Client: The target is D,D-heptose 1,7-bisphosphate phosphatase from Nitrososphaerota: MNKKKAIFLDRDGILNRNRDDYVKDISELEIFPNIENFIKKLQASGFLIIVVSNQSAINRGLTTHSNVDEIHASIQAYLNKFGANIDNFYYCPHTPAENCTCRKPKPGLLIKAIDDFSIDPLSSWMVGDRDSDVDAGESVGCKTIKIQENSCDFENILKTILS

The starting nanobody, numbered sequentially, is: EVQLVESGGGLVQPGGSLRLSCAASGRIDNIALMGWYRQAPGKGRELVAGIFVRVDYIGYADSVKGRFTISRDNAKNTLYLQMNSLRPEDTAVYYCAFLAWPPGRSPGEVYEYWGQGTLVTVSS

Predicted structure:
């Protein structure tokens, strides 16, 4: 059976600059340079590209689903200018106190994407800047890479995945 | 309330075999993953083998490929792990888990059902 392989990506600290006070709308969005080359090289190697993020600012009352969707549309529009594409964005709006089952390190968003796209998680990677990213990926059998937030360490990620 | 009960762990010499069983006491709807996880002392819990039910896929961690086989018997409501050619690094507590897609509106929420674990010790 042909299953697809994917790169699961955190958003904040990986594709755009993380903010301690949250990225709440497009005016606060700082897309990192060269993400387009990073995404294009992964796509050229046959990976689906799927973003999985915790967006607790929504349920903290600091932003809305609509604003988060607009941020995702802005990242996609930027990538599309260079022929790059993210296959889908998944996010969890919950605070930790809500004890949901979708907020990383719980694997629920990864399982949703696996089901939606018929992904083989054991041929796939989870890339993020926090232990919760690693834990979520490992719980479904993904290989994992943890980088420093905001480091833009794309060449080392590519070497690891594409070697 | 559905319960998962593991059995079949024990002490075995390197190169030996064990078969783990996990019996579910009731029906769980909308299962996404039936899995065997293991946790060695001082390490995190890792997925060793899984049946991704909705996409009809069976996966194994690289460290166990070719040695372990996951299977299920729906009539007995039981998940199995056949472990062959066991090595000392396979020593761990083994857990079965079923992750089910919740009915309702919260995308990405899963219910987790875990067994209490069964110890496998591989030593000469």
């Amino acid at each position: 059976m042909n299953k697809k392989k994917a790169i699961f990506l955190d958003r904040d600290g990986i594709l755009n600059r993380n903010r301690d006070d949250y990225v709440k709308d497009i005016s606060e969005l700082e897309i990192f340079p060269n993400i387009e080359n990073f995404i294009k090289k992964l796509q050229a190697s046959g990976f689906l590209i799927i973003v999985v993020s915790n967006q607790s600012a929504i349920n903290r009352g600091l932003t809305t689903h609509s604003n988060v969707d607009e941020i995702h549309a802005s990242i996609q529009a930027y990538l599309n200018k260079f022929g790059a594409n993210i296959d889908n964005f998944y996010y969890c709006p919950h605070t930790p106190a809500e004890n949901c089952t979708c907020r990383k390190p719980k694997p629920g968003l990864l399982i949703k994407a696996i089901d939606d796209f018929s992904i083989d998680p054991l041929s796939s990677w989870m890339v993020g800047d926090r232990d919760s990213d690693v834990d979520a990926g490992e719980s479904v059998g993904c290989k994992t890479i943890k980088i420093q937030e905001n480091s833009c360490d794309f060449e080392n990620i590519l070497k690891t995945i594409l070697s | 309330e559905v319960q998962l009960v593991e059995s079949g762990g024990g002490l075995v010499q390197p190169g030996g075999s064990l078969r783990l069983s996990c019996a579910a006491s009731g029906r769980i709807d909308n299962i996404a993953l039936m899995g065997w996880y293991r946790q060695a002392p001082g390490k995190g819990r890792e997925l060793v083998a899984g049946i991704f039910v909705r996409v009809d896929y069976i996966g194994y961690a690289d460290s166990v490929k070719g040695r372990f086989t996951i299977s299920r018997d729906n009539a007995k409501n039981t998940l199995y792990l056949q472990m062959n050619s066991l090595r000392p690094e396979d020593t761990a507590v083994y857990y079965c888990a079923f992750l089910a897609w919740p009915p309702g509106r919260s995308p990405g929420e899963v219910y987790e059902y875990w067994g209490q674990g069964t110890l496998v010790t591989v030593s000469s």

Consultant: All complexes here are modelled, and the binding outcomes drawn from them are predictions, not measurements.

Client: What does E109T/E112Y in the binder's CDR3 do in the first round?

Consultant: Predicted affinity decreases. Originally, binder E109 rests against target C102, while E112 grazes target K106 and P107. The variant cannot be placed reliably, so its contacts are unknown and neither replacement can be singled out. The starting sequence remains the working design.

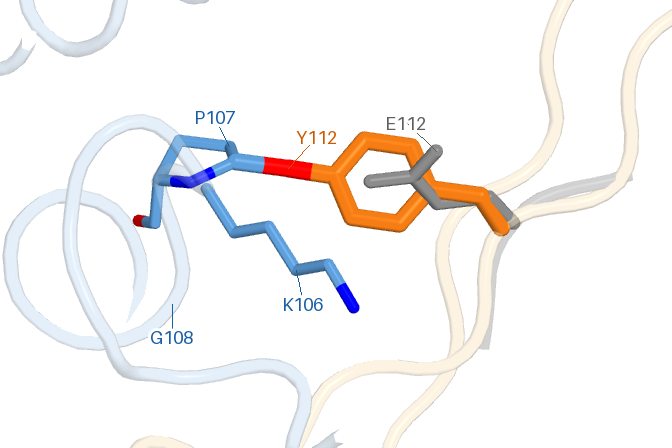
Binder E112Y near target K106, P107 and G108, with the old side chain gray, the new one orange and target residues blue. Here and below, any dashes link polar atoms that lie close in one sampled model; the text goes by what most predictions agree on, which may be fewer bonds.

Client: What about A32L/G59S?

Consultant: It comes out behind in the prediction and is dropped. Binder A32 in CDR1 lightly touches target I111, and G59 in CDR2 brushes target L122. Larger side chains may crowd either spot, but the variant's placement is too uncertain to tell.

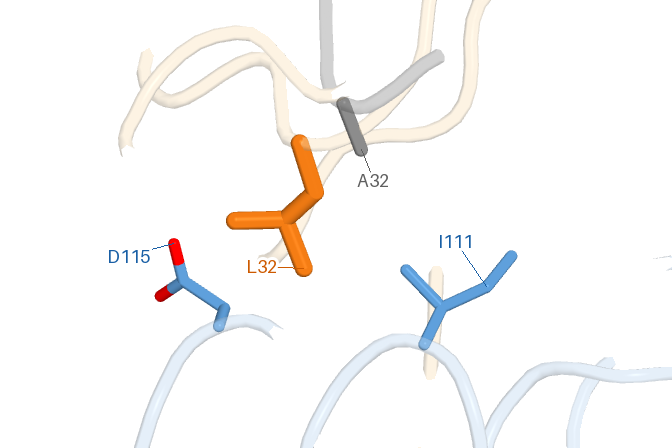
Binder A32L near target I111 and D115.

Client: How does V55I/L99F fare?

Consultant: Predicted affinity increases greatly, and this becomes the working design. In CDR2, I55 keeps valine's packing and backbone hydrogen bond with target K3, and also reaches target I114, D115 and S118. In CDR3, F99 retains leucine's contact with target I111 and adds target P107. Binder W101 also gains a hydrogen bond to target D115. The larger hydrophobic side chains probably cover this helical surface more fully, though their contributions cannot be separated.

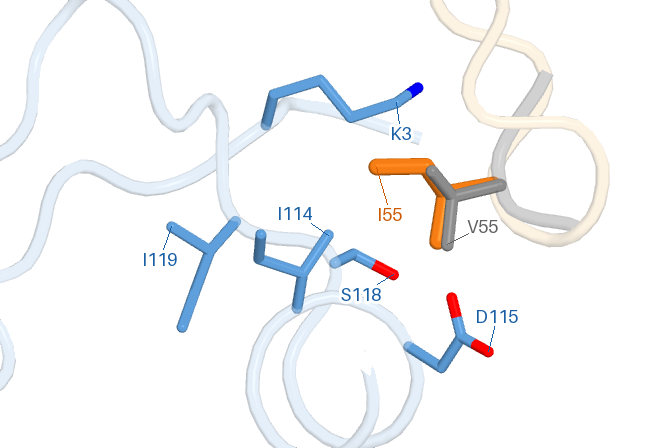
Binder V55I among target K3, I114, D115, S118 and I119.

Client: And E112M on that background?

Consultant: It is predicted to destabilize the complex, so E112 stays. In the working design, this glutamate forms a salt bridge with target K106. Methionine lies against target K106 and P107 instead, and that nonpolar contact apparently does not repay the lost charge pairing.

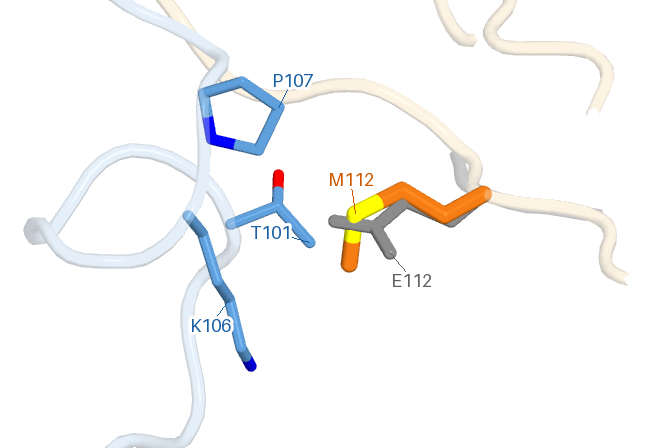
Binder E112M beside target T101, K106 and P107.

Client: What happens with P107L in the binder's CDR3?

Consultant: The modelled interface improves, and L107 joins the working design. Proline skims target C102, L109 and K112, and leucine only skims the latter two. Elsewhere, binder S106 gains a backbone hydrogen bond to target K112, W101 settles against target D115, and E112 against target T101. Binder L47, I55 and V110 lose packing with target G141, D115 and G108, respectively. Since leucine itself touches so little, the benefit may come from releasing proline's constraint on the loop.

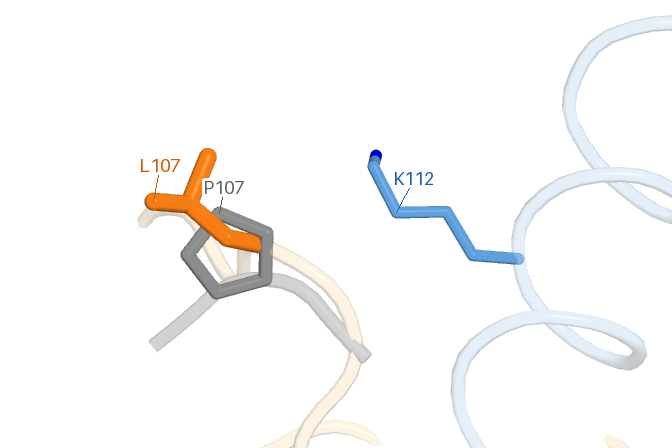
Binder P107L near target K112.

Client: What does the round with D56G/F99D show?

Consultant: Predicted affinity is much lower, and neither replacement is kept. Binder D56 has only a glancing contact with target K3, whereas F99 sits on target P107 and I111. No dependable arrangement emerges for the variant. Burying aspartate against that nonpolar patch is a plausible cost, but a more flexible CDR2 from glycine could also contribute.

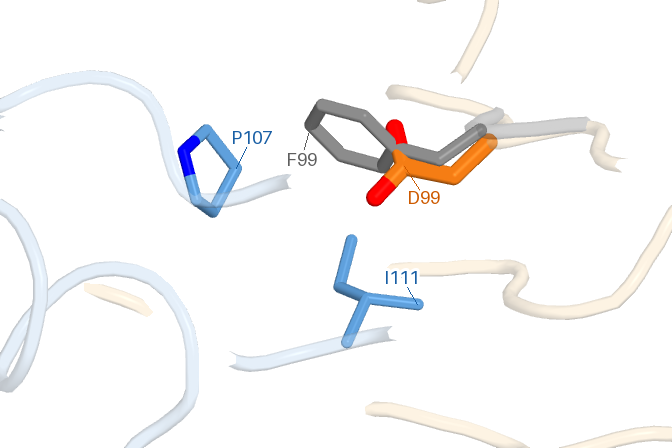
Binder F99D by target P107 and I111, with the variant superimposed on the earlier design's pose.

Client: How about R105S/Y111D?

Consultant: Predicted affinity is about the same, so the working design stands. Neither CDR3 position touches the target consistently, before or after. Other contacts shift in ways that may cancel: binder L47 and V110 regain target G141 and G108, while W101 loses packing with target D115, S106 its bond to target K112, and E109 its contact with target H94.

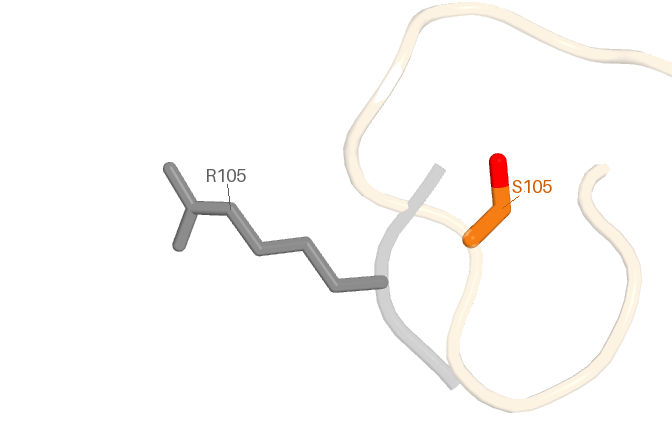
Binder R105S, with the old binder overlaid on the new pose and no target residue near enough to draw.

Client: What does reversing a charge with E109K do?

Consultant: The modelled interface deteriorates sharply, and E109 is retained. The glutamate lies against target H94 and C102, while the lysine variant has no trustworthy placement. This lone replacement shows that the position matters. Lysine's charge or length may be at fault, although E109 has no salt bridge that would explain the preference.

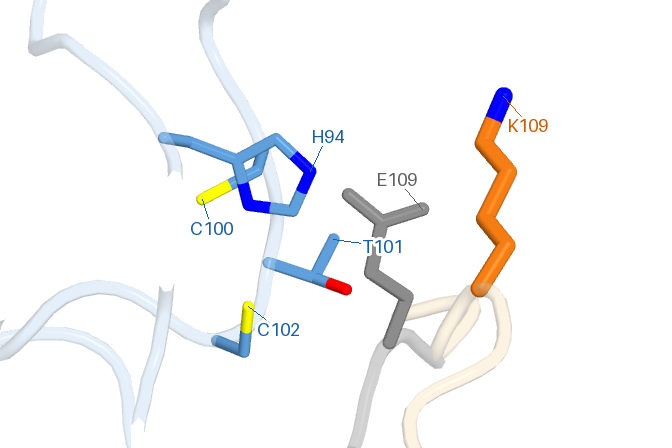
Binder E109K beside target H94, C100, T101 and C102.

Client: And L33H in CDR1?

Consultant: It comes out far behind in the prediction and is discarded. Histidine contacts target I111 just as leucine does. Binder R54 gains a hydrogen bond to the backbone of target D115, and I55 loses target I114. These shifts hardly explain so large a drop; perhaps a polar ring is a poor partner for the hydrophobic target I111.

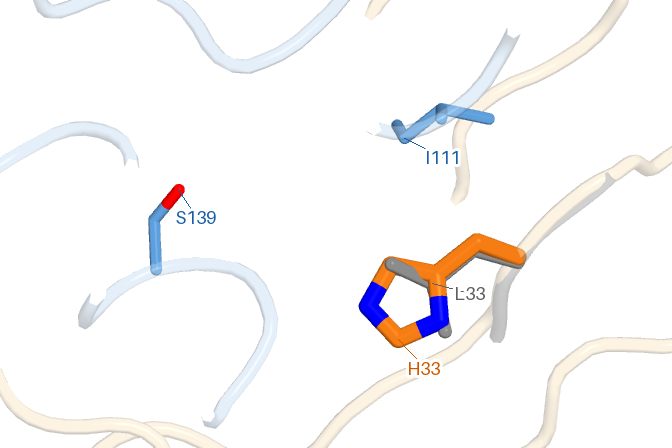
Binder L33H near target I111 and S139.

Client: What comes of G108L/E109K?

Consultant: Predicted affinity decreases steeply, so the pair is left out. Binder G108 lightly touches target T101, C102, G108, L109 and K112, next to where E109 meets target H94 and C102. The new contacts cannot be assigned with confidence. Because E109K is already very costly alone, this says little about the leucine.

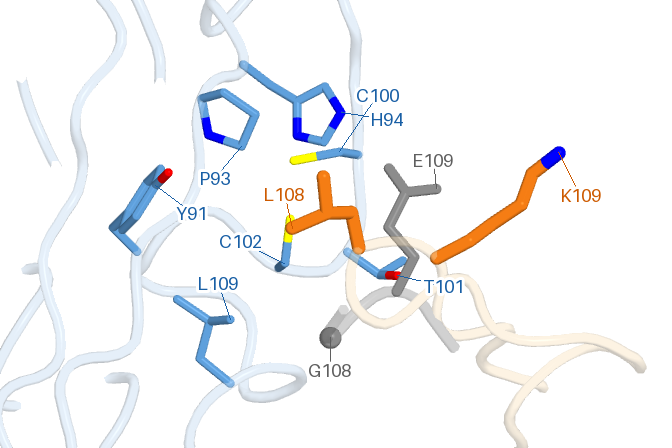
Binder G108L/E109K overlaid on the earlier design's pose, with target Y91, P93, H94, C100, T101, C102 and L109.

Client: How does S106N compare?

Consultant: It comes out level in the prediction, and S106 stays. Asparagine preserves the hydrogen bond to target K112, though binder E109 loses contact with target H94. The bond uses the binder's backbone, which may be why another small polar side chain is tolerated.

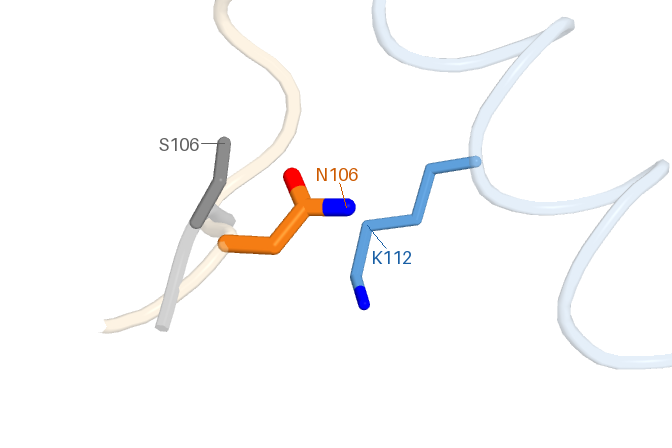
Binder S106N next to target K112.

Client: What is the result for W101F/L107S?

Consultant: Predicted affinity is essentially unchanged, and the pair is not adopted. F101 keeps tryptophan's packing with target I111, K112 and D115 but cannot make its hydrogen bond to D115. S107 gives up leucine's faint contacts. Binder R54 and R105 gain salt bridges with target D115, possibly offsetting the losses, although R105 also approaches the like-charged target K112. Meanwhile, binder I55 loses target I114, and S106 its bond to target K112.

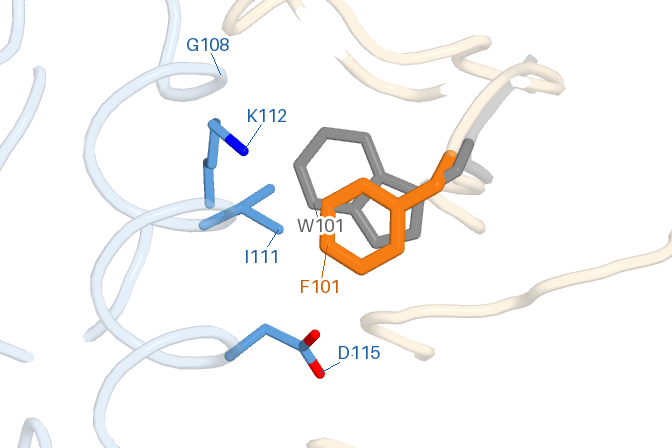
Binder W101F among target G108, I111, K112 and D115.

Client: And R105S by itself?

Consultant: Predicted affinity holds about steady, leaving the working design as it is. Neither arginine nor serine makes a lasting target contact, and nothing else shifts, so this side chain seems to contribute little here.

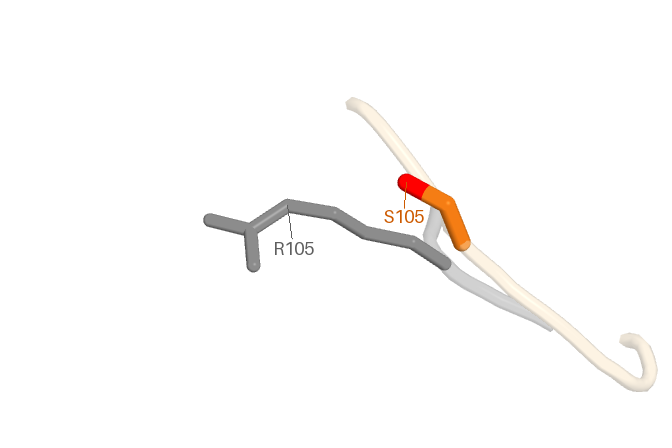
Binder R105S, with no target residue close enough to show.

Client: What about the aromatic pair G108Y/E109F?

Consultant: It is predicted to destabilize the complex severely and is set aside. Where glycine only brushes the surface, Y108 presses against target H65, P93, H94 and C102. However, F109 lacks glutamate's contacts with target H94 and C102 and merely grazes target T101. Binder I55 also loses target I114, and S106 its bond to target K112. Tyrosine may displace its neighbour, or losing glutamate may be enough; this round cannot distinguish them.

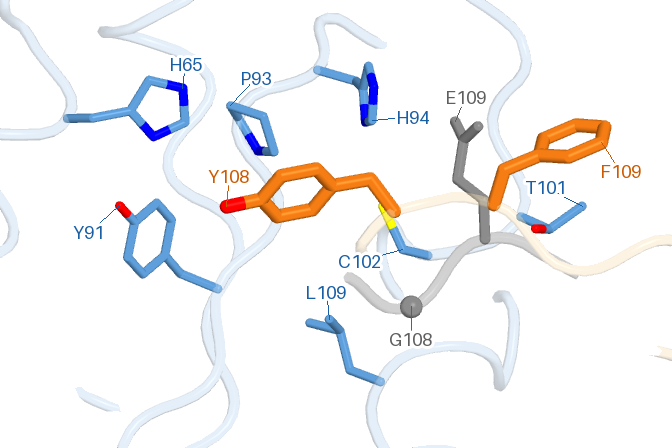
Binder G108Y/E109F with target H65, Y91, P93, H94, T101, C102 and L109.

Client: Where does G59N land?

Consultant: Far behind in the prediction, so G59 remains. Glycine scarcely reaches target L122, whereas asparagine packs against it and hydrogen bonds to the backbone of target V140. Binder I55 loses target I114. The contacts do not readily explain the drop, but a side chain here may push CDR2 out of position, which would also fit the earlier pair containing G59S.

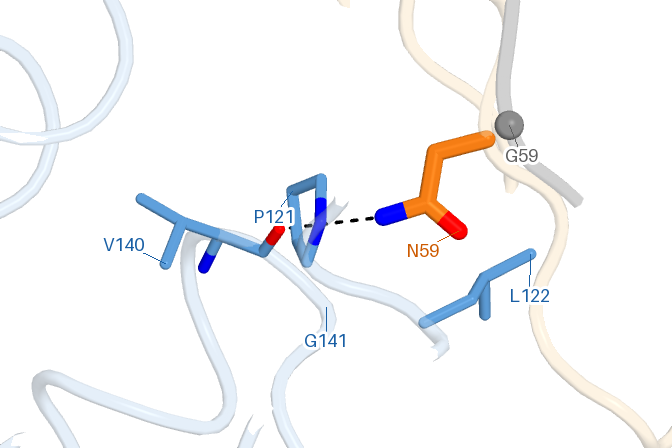
Binder G59N near target P121, L122, V140 and G141.

Client: What follows from Y57I/E109R?

Consultant: Predicted affinity is far lower, and neither is carried forward. Binder Y57 spreads across target K3, D120, P121 and L122 and hydrogen bonds to D120, while E109 meets target H94 and C102. The variant's position is unresolved. Isoleucine lacks tyrosine's ring and hydroxyl, and arginine repeats the charge reversal of E109K, so either could be responsible.

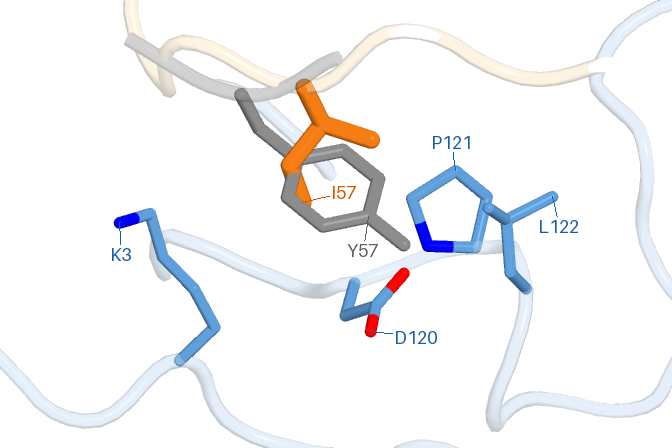
Binder Y57I beside target K3, D120, P121 and L122.

Client: How does S106Y turn out?

Consultant: The modelled interface deteriorates, and serine is kept. Tyrosine loses the backbone hydrogen bond to target K112 and only skims that residue, although binder E112 gains packing with target K106. The bulky ring probably moves the backbone out of bonding position.

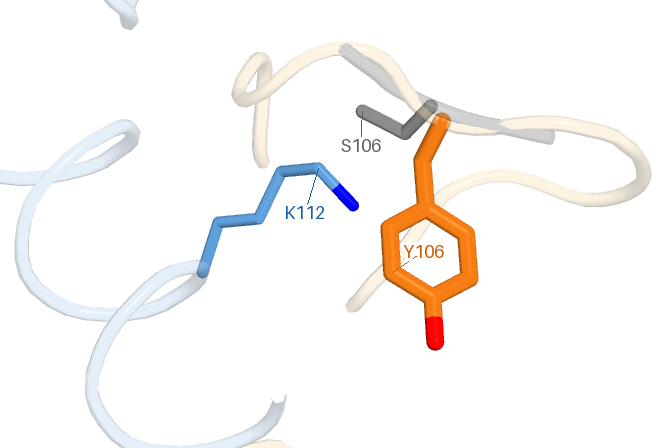
Binder S106Y near target K112.

Client: And S106R?

Consultant: Predicted affinity decreases, so it is not taken up. Arginine likewise trades the backbone bond for a faint touch on target K112. Binder L47 and E112 gain packing with target G141 and K106, while I55 loses target I114. Charge repulsion may contribute, but size better fits the whole series: asparagine is tolerated, while tyrosine and arginine are not.

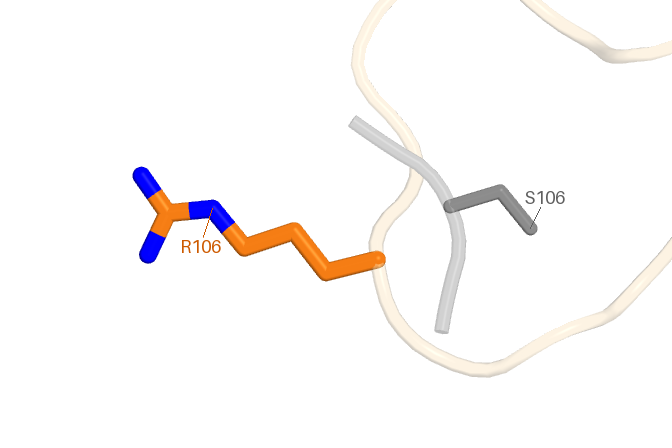
Binder S106R, with no target residue within drawing range.

Client: Which design is best overall?

Consultant: The one carrying V55I/L99F/P107L has much higher predicted affinity than the start, with a confidently modelled interface. Its sequence is: EVQLVESGGGLVQPGGSLRLSCAASGRIDNIALMGWYRQAPGKGRELVAGIFVRIDYIGYADSVKGRFTISRDNAKNTLYLQMNSLRPEDTAVYYCAFFAWPPGRSLGEVYEYWGQGTLVTVSS

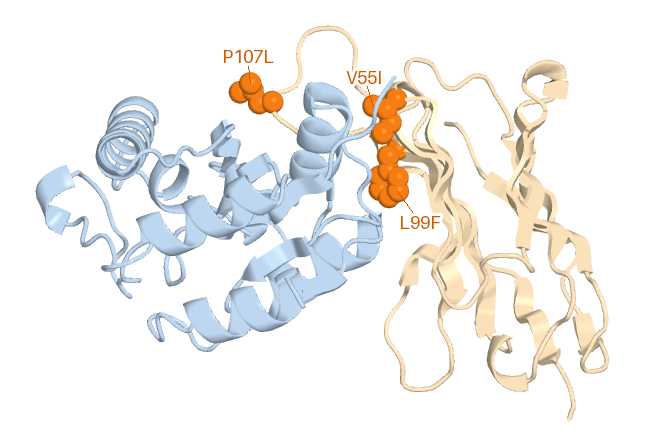
The whole final complex, with the target pale blue, the binder pale orange and the side chains that differ from the start as orange spheres.

Client: What does this target want from a binder?

Consultant: The predictions favor hydrophobic coverage of its helical surface. Binder L33, F99 and W101 gather around target I111, while F52 and I55 cover target I114. I55 and F99 are supported as a pair, and phenylalanine at 101 is tolerated alongside L107S. Around this core, binder Y57 lays its ring over target P121 and bonds to D120, framework Y37 bonds to the backbone of target S139, and L47 meets target V140.

In CDR3, they favor glutamate at 109 against target H94 and C102, glutamate at 112 paired with target K106, leucine over proline at 107, and a small polar residue at 106 that preserves the backbone bond to target K112.

They disfavor histidine at binder 33, asparagine in place of G59, positive charge at 109 and bulk at 106. Aspartate at 99 and large residues at 108 also look risky, though only from paired replacements. Added contacts alone do not ensure higher predicted affinity, particularly when existing packing or polar bonds are lost in exchange.